Mutating a minibinder against TsaE

The target was the tRNA threonylcarbamoyladenosine biosynthesis protein TsaE from Planctomycetaceae, or possibly one domain of it: MPGSESSFPKTWTYTSHDEVETAAIGAAIGRAARAGAVIALVGNLGAGKTRLTRAVAKALEVDEKLVTSPTFVLIQEYAGRLPVFHFDTYRLGSVDEFLDLGVEEYFEAGGVCLIEWADRVAGVLPDDVLRIEIDITGESTRVFKFAAHGPIAQSILNDVTRNVADAHKEG

The starting design was a helical minibinder of 83 residues: QFAGLEADPEIQRHLDAAVARLLAGRLSLRLLRALRRAARRHSSSAFRRYVAHQVYQRGRAAGIPSGETRRYWKRLRAHFRRL

The two are predicted to dock like this:
């Protein structure tokens, strides 16, 4: 029987009204990211997964011009204040193909893993994961649904929500 | 990230044989010690990621089922984590 109080993730929903707000939420995630973070991005084509990834990576001190979707190579590595491992699982034919990339070694490398199309591999991700579902709700409007499983993900989400709350108070 | 490992002649000298033996279900202590010594010149994480890539790539090329290759890698990985 699933569902005990210990299995509840921390959740949070954020509405972005334009690309500036989307970049800001990505920057907040990147500033909050810590060694061992696994960030799972879910959303339809055009939802903004790569744009969010670029904003996160930029805040991790990666040159954002280097950040492109690694659809064909499956994993791209960037050097930032932490190593950034950017995955795109869209073209994978199976979960076994994902595992055969040696992904466990990336999860344990002390960097930040950013995984696009992550619901395709959800069953084999670590228990400690920050899941971000991006829904298109208008021409420029996106809803970001966060679910933070485990202590690293929860720490990141706590910092992100505090950062957003502080920005609203300033403005 | 792997360029330094790909260029390291001590890694390359022993890697082919170590991986071939591993995929046949065998571990060679001599080859593991040689790789362990060479691994000191590199990041432990980068070394493990590189060897994992080689094991999975070669297991796939040899037609070894994915689950079997993962079991072989985990045996080898345990030895490297003690490095």
């Amino acid at each position: 029987m699933p569902g005990s109080e210990s299995s509840f993730p921390k959740t949070w929903t954020y509405t972005s009204h334009d690309e500036v707000e989307t970049a800001a939420i990505g920057a907040a995630i990147g500033r909050a990211a810590r060694a061992g973070a696994v960030i799972a991005l879910v959303g339809n084509l055009g939802a903004g997964k790569t744009r969010l990834t670029r904003a996160v990576a930029k805040a991790l001190e990666v040159d954002e011009k280097l950040v492109t979707s690694p659809t064909f190579v499956l994993i791209q590595e960037y050097a930032g204040r932490l190593p950034v491992f950017h995955f795109d699982t869209y073209r994978l034919g199976s979960v076994d193909e994902f595992l055969d990339l040696g992904v466990e070694e990336y999860f344990e490398a002390g960097g930040v893993c950013l995984i696009e199309w992550a619901d395709r591999v959800a069953g084999v991700l670590p228990d400690d994961v920050l899941r971000i579902e991006i829904d298109i709700t208008g021409e420029s409007t996106r809803v970001f649904k966060f679910a933070a499983h485990g202590p690293i993900a929860q720490s990141i989400l706590n910092d992100v929500t505090r950062n957003v709350a502080d920005a609203h108070k300033e403005g | 990230q792997f360029a330094g490992l790909e260029a390291d002649p001590e890694i390359q000298r022993h890697l082919d044989a170590a991986v071939a033996r591993l995929l046949a279900g065998r571990l060679s202590l001599r080859l593991l010690r040689a790789l362990r010594r060479a691994a000191r010149r590199h990041s432990s994480s980068a070394f493990r990621r590189y060897v994992a890539h080689q094991v999975y790539q070669r297991g796939r090329a040899a037609g070894i089922p994915s689950g079997e290759t993962r079991r072989y890698w985990k045996r080898l990985r345990a030895h490297f984590r003690r490095l």

The site centered on a mostly helical, acidic stretch of the target containing Asp96, Glu97, Asp100, Glu104, Glu105 and Glu108. Among these lay Leu99, Leu101, Gly102, Tyr106 and Ala109, while the loop residue Leu74 and the strand residues Ile75, Glu77 and Phe85 completed the surface. All structures and binding outcomes here were computed, not measured. Each trial mutated the best design so far, called the incumbent. Below, residues belong to the binder unless marked as the target's.

Trial 1, L35A, improved predicted binding. The starting design could not be placed reliably on the target, whereas the mutant could. Ala35, in helix 3, made no lasting contact with the target, so the benefit was presumably indirect, perhaps through a smaller side chain changing how the binder's helices fitted together. This design became the incumbent.

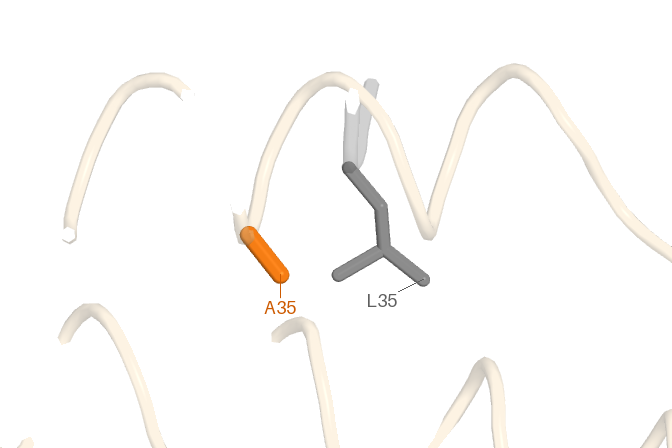
L35A, with the old side chain gray and the new one orange; target residues, blue in these close-ups, are too distant to appear here. Each close-up shows one of several predicted models, with close polar atoms joined by dashes; the text follows the consensus of the predictions, so the two can differ.

Trial 2, R48N+R77H, ranked far lower and was discarded. Arg48 in helix 4 had formed a salt bridge with target Glu105, and Arg77 in helix 5 had paired with target Glu104, Glu105 and Glu108. Asparagine is neutral, histidine is mostly so, and both are shorter than arginine. The mutant had no dependable placement, probably because it had lost positive charge facing this acidic cluster, although neither mutation was tested alone.

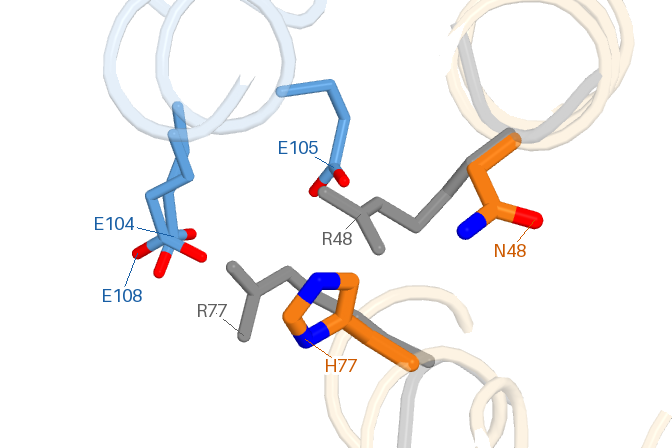
R48N+R77H overlaid on the earlier pose, with target Glu104, Glu105 and Glu108.

In trial 3, S66Y+R70V, predicted affinity fell sharply. The loop residue Ser66 had hydrogen-bonded to target Asp100, while Arg70 in helix 5 had formed salt bridges with target Asp96 and Asp100 and rested against target Leu99. No convincing complex remained. Valine offers neither arginine's charge nor its reach, and tyrosine may have crowded the loop, so either could have been responsible. The incumbent stayed.

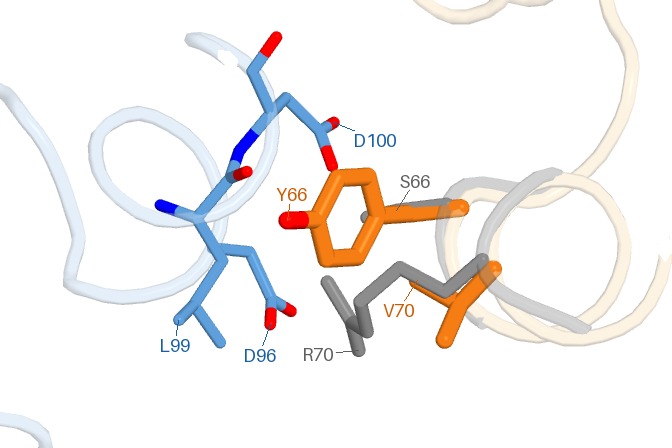
S66Y+R70V overlaid on the earlier pose, with target Asp96, Leu99 and Asp100.

Trial 4, T69I+W73Y, scored above the incumbent and replaced it. Both positions lay in helix 5. Like the tryptophan before it, Tyr73 lay against target Glu105 and hydrogen-bonded to it, a role suited to an aromatic ring bearing a donor. Position 69 had no consistent target contact before or after, but Ser66 now touched target Asp96. These small differences did not reveal which mutation helped.

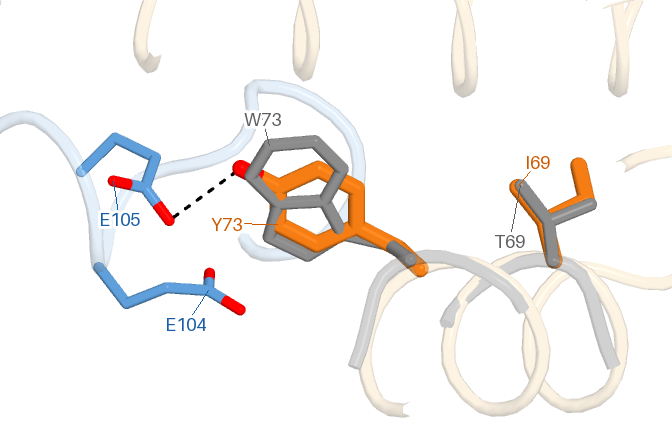
T69I+W73Y, with target Glu104 and Glu105.

Trial 5, H53R, left predicted binding essentially unchanged. His53 in helix 4 had not engaged the target, whereas the longer arginine reached target Leu101 and hydrogen-bonded to target Tyr106. Added contacts need not bring a net gain, and the cost of immobilizing and desolvating a flexible, charged side chain may have offset these. The mutation was not kept.

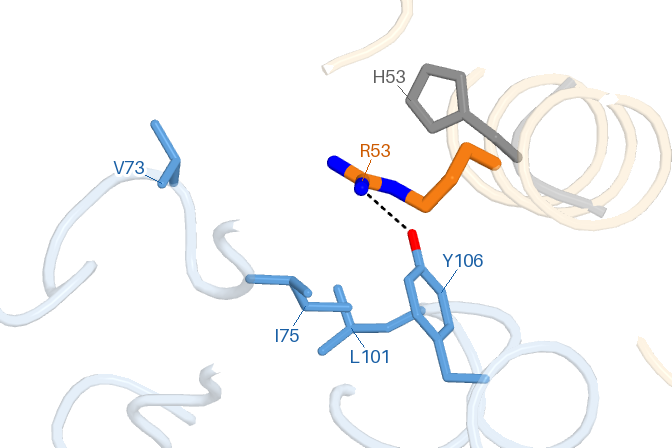
H53R, with target Val73, Ile75, Leu101 and Tyr106.

Trial 6, S28D+S44P, was predicted to bind better, and both mutations were carried forward. Neither position 28, in a loop, nor position 44, in helix 4, held a target contact before or after. Elsewhere, Tyr56 exchanged target Gly102 for target Leu101, the Gly67 backbone hydrogen-bonded to target Asp100, and Ile69 settled against that same aspartate. Ser45 eased away from target Ala109, and Ser66 from target Asp96. One or both mutations may have adjusted the binder's shape and so its seating.

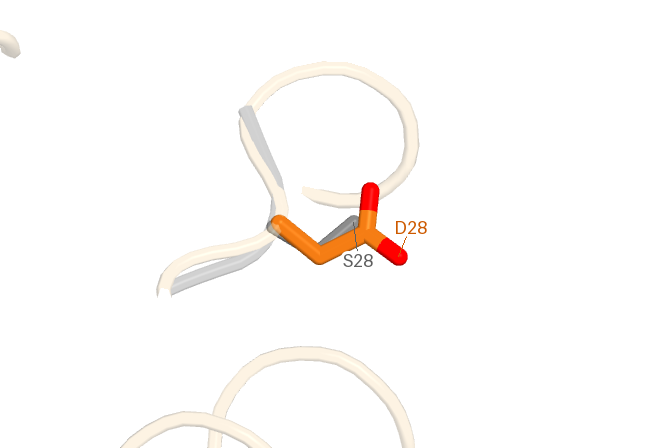
S28D, with the old binder overlaid on the new pose and no target residue near enough to draw.

Trial 7, Y56I+Y73N, greatly reduced predicted binding and was dropped. Tyr56 in helix 4 had lain against target Leu74, Asp100 and Leu101 and hydrogen-bonded to target Glu97. The mutant docked differently, with Ile56 against target Glu104, Glu105 and Glu108, poor company for a hydrocarbon side chain. Asn73 still hydrogen-bonded to target Glu105, which suggested that this bond was insufficient without one or both aromatic rings.

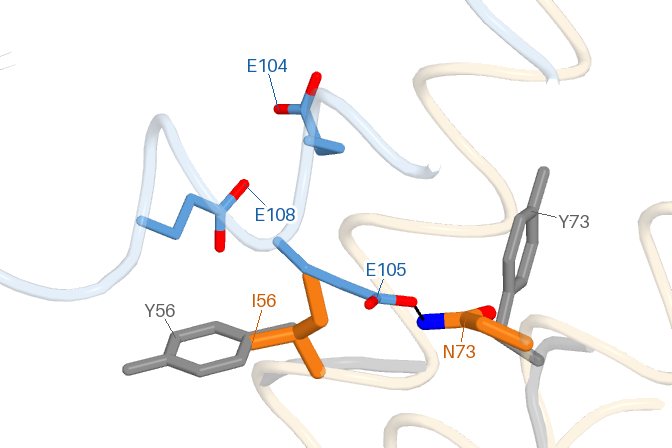
Y56I+Y73N, with the old binder overlaid on the new pose beside target Glu104, Glu105 and Glu108.

Trial 8, R49P+E68D, scored far below the incumbent, which stayed. Arg49 in helix 4 had formed a salt bridge with target Glu77 and also touched target Phe85, Glu105 and Tyr106, while Glu68 in helix 5 had only grazed target Asp100. The mutant found no reliable position. R49P was the likelier cause, since proline removes those interactions and tends to disrupt a helix, but the pairing left this unproven.

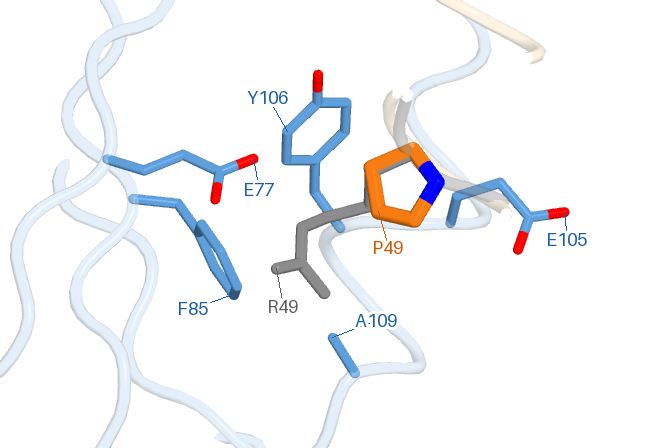
R49P overlaid on the earlier pose, with target Glu77, Phe85, Glu105, Tyr106 and Ala109.

With trial 9, H53R+H79G, predicted affinity rose greatly, giving a new incumbent. Where His53 had lacked a target partner, Arg53 now hydrogen-bonded to the backbone of target Ile75. Position 79 in helix 5 stayed out of the interface, but its neighbor Phe80 came to rest on target Glu105. H53R alone had made little difference in trial 5, where it met other partners. Gly79, the mutations retained from trial 6, or both may have let the arginine sit more usefully, or Gly79 may have helped in its own right.

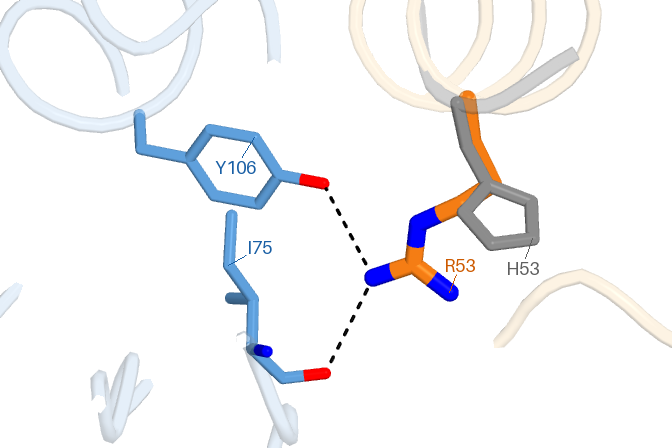
H53R, with target Ile75 and Tyr106.

Trial 10, I69V+Y73V, was predicted to bind far worse and was rejected. Ile69 had touched target Asp100 and hydrogen-bonded to it through the binder's backbone. Tyr73 had covered target Gly102 and Glu105, with a hydrogen bond to the latter. The mutant gave no well-defined complex. Valine is a modest trim of isoleucine but lacks tyrosine's ring and hydroxyl, making position 73 the stronger suspect.

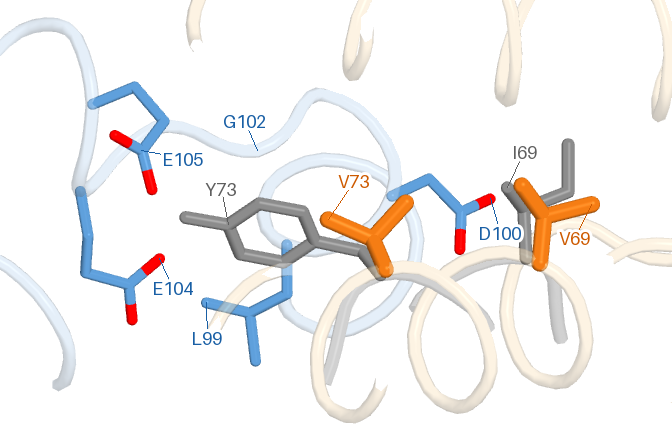
I69V+Y73V overlaid on the earlier pose, with target Leu99, Asp100, Gly102, Glu104 and Glu105.

Trial 11, S45A+I69T, ranked much lower and was not kept. Ser45 in helix 4 had merely brushed target Glu105 and Ala109, and Ile69 had held target Asp100; neither replacement maintained a contact. The binder shifted, separating Tyr56, Ser66 and Gly67 from target Leu101, Glu97 and Asp100, respectively. A new hydrogen bond from Tyr56 to target Glu104 and a salt bridge from Arg60 to target Glu97 did not compensate. Isoleucine may have steadied the adjoining loop, though S45A could also have mattered.

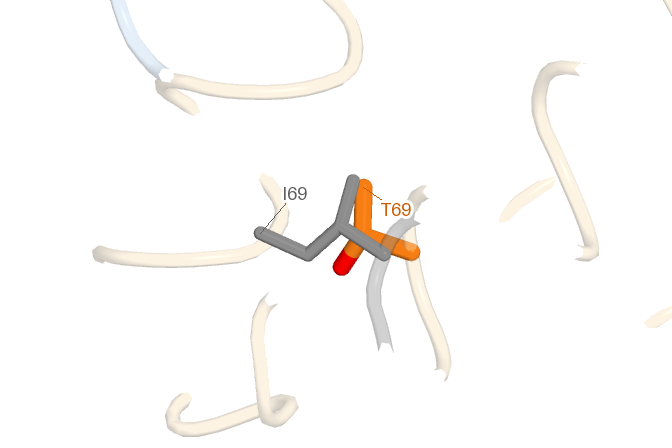
I69T, with the old binder overlaid on the new pose and no target residue near enough to draw.

Trial 12 made Y73V alone, and predicted binding was greatly reduced. Val73 lost the tyrosine's contacts with target Gly102 and Glu105. The binder slid, giving up the same Tyr56, Ser66 and Gly67 interactions as in trial 11, while Tyr56 moved onto target Gly102 and Arg60 paired with target Asp100. Y73V was thus sufficient for a large loss without I69V, probably because the ring helped position the wider interface. Tyr73 was retained.

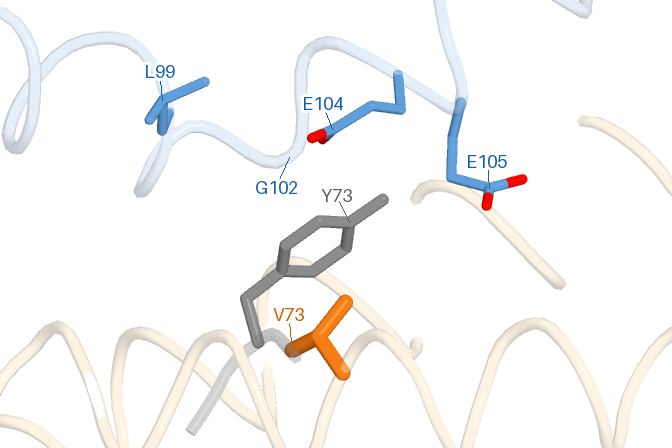
Y73V, with target Leu99, Gly102, Glu104 and Glu105.

Trial 13, R49S+F80L, scored far below the incumbent and was set aside. Arg49 had spanned target Glu77, Phe85, Glu105 and Tyr106, and Phe80 had leaned on target Glu105, but the mutant could not be placed with confidence. Serine disturbs a helix less than proline, so the similar result to trial 8 pointed toward a need for arginine's length and charge. Both trials, however, included a second mutation.

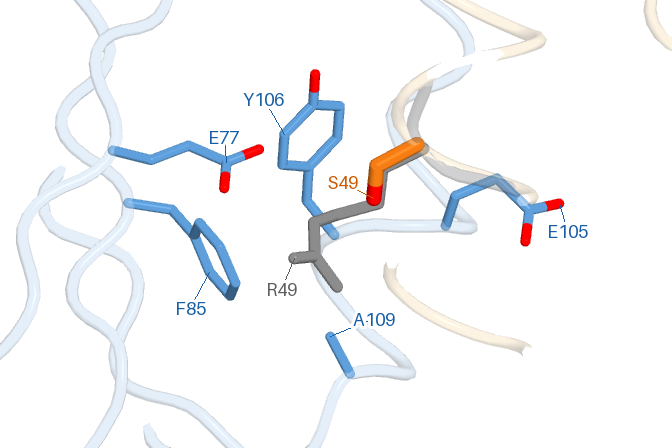
R49S overlaid on the earlier pose, with target Glu77, Phe85, Glu105, Tyr106 and Ala109.

In trial 14, R70L, predicted affinity fell steeply. Arg70 had lain along target Asp96 and Leu99, with a salt bridge to the former and a hydrogen bond from its own backbone to target Asp100. Leucine suits a helix and could in principle preserve the nonpolar and backbone contacts, yet no reliable complex emerged. As with valine in trial 3, the missing charge and reach were the likely explanation. The incumbent kept its arginine.

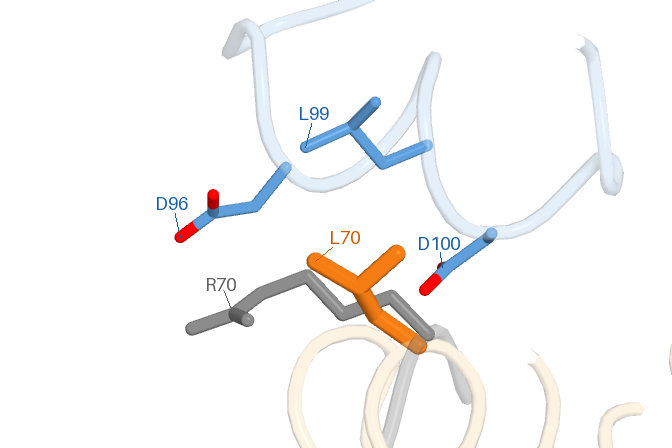
R70L overlaid on the earlier pose, with target Asp96, Leu99 and Asp100.

Trial 15, F80I, ranked lower and was not adopted. Ile80 in helix 5 failed to keep the phenylalanine's contact with target Glu105, possibly because a flat ring covers the glutamate's carbon chain better than a short, branched group. Arg70 also fitted less closely against target Asp96. New salt bridges from Arg60 to target Glu97 and from Arg77 to target Glu104 did not make up the difference.

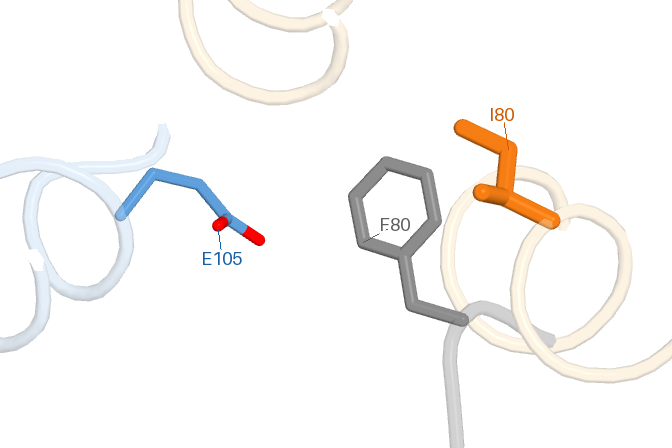
F80I, with target Glu105.

The best design overall came from trial 9. It carried S28D+L35A+S44P+H53R+T69I+W73Y+H79G, had a confidently modeled interface and ranked far higher than the start: QFAGLEADPEIQRHLDAAVARLLAGRLDLRLLRAARRAARRHSPSAFRRYVARQVYQRGRAAGIPSGEIRRYYKRLRAGFRRL

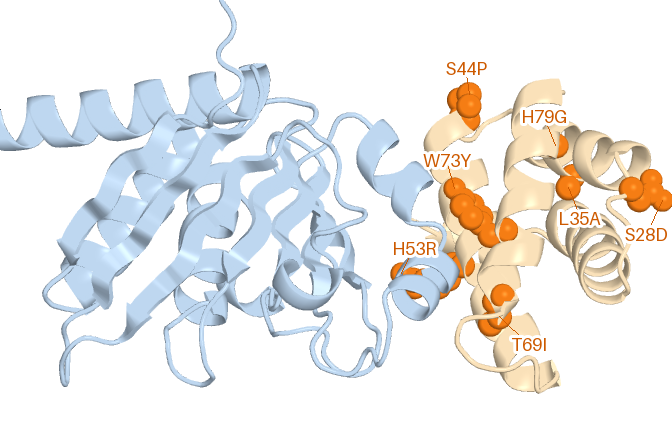
The final complex, with the target pale blue, the binder pale orange and side chains that differ from the start as orange spheres.

Against this target, the predictions favored long, positively charged side chains on binder helices 4 and 5. Arg70 paired with target Asp96, Arg49 with target Glu77, Arg48 with target Glu105, and Arg77 with target Glu105 and Glu108. Of these, only Arg70 was tested alone. Arg53 reached the backbone of target Ile75, though any benefit appeared to depend on context.

The predictions also favored aromatic rings among those charges: Tyr73 over target Gly102 and Glu105, Phe80 on target Glu105 and, less certainly, Tyr56 against target Asp100 and Leu101. Gly67, Ile69 and Arg70 held target Asp100 through their backbones, while Ser66 touched target Glu97 and the untested Phe2 met target Glu77. Mutations outside the interface were worth exploring, as L35A showed. The changes to avoid were replacing interface arginines with shorter neutral residues and trading the rings for smaller side chains, even when new salt bridges appeared elsewhere in the model.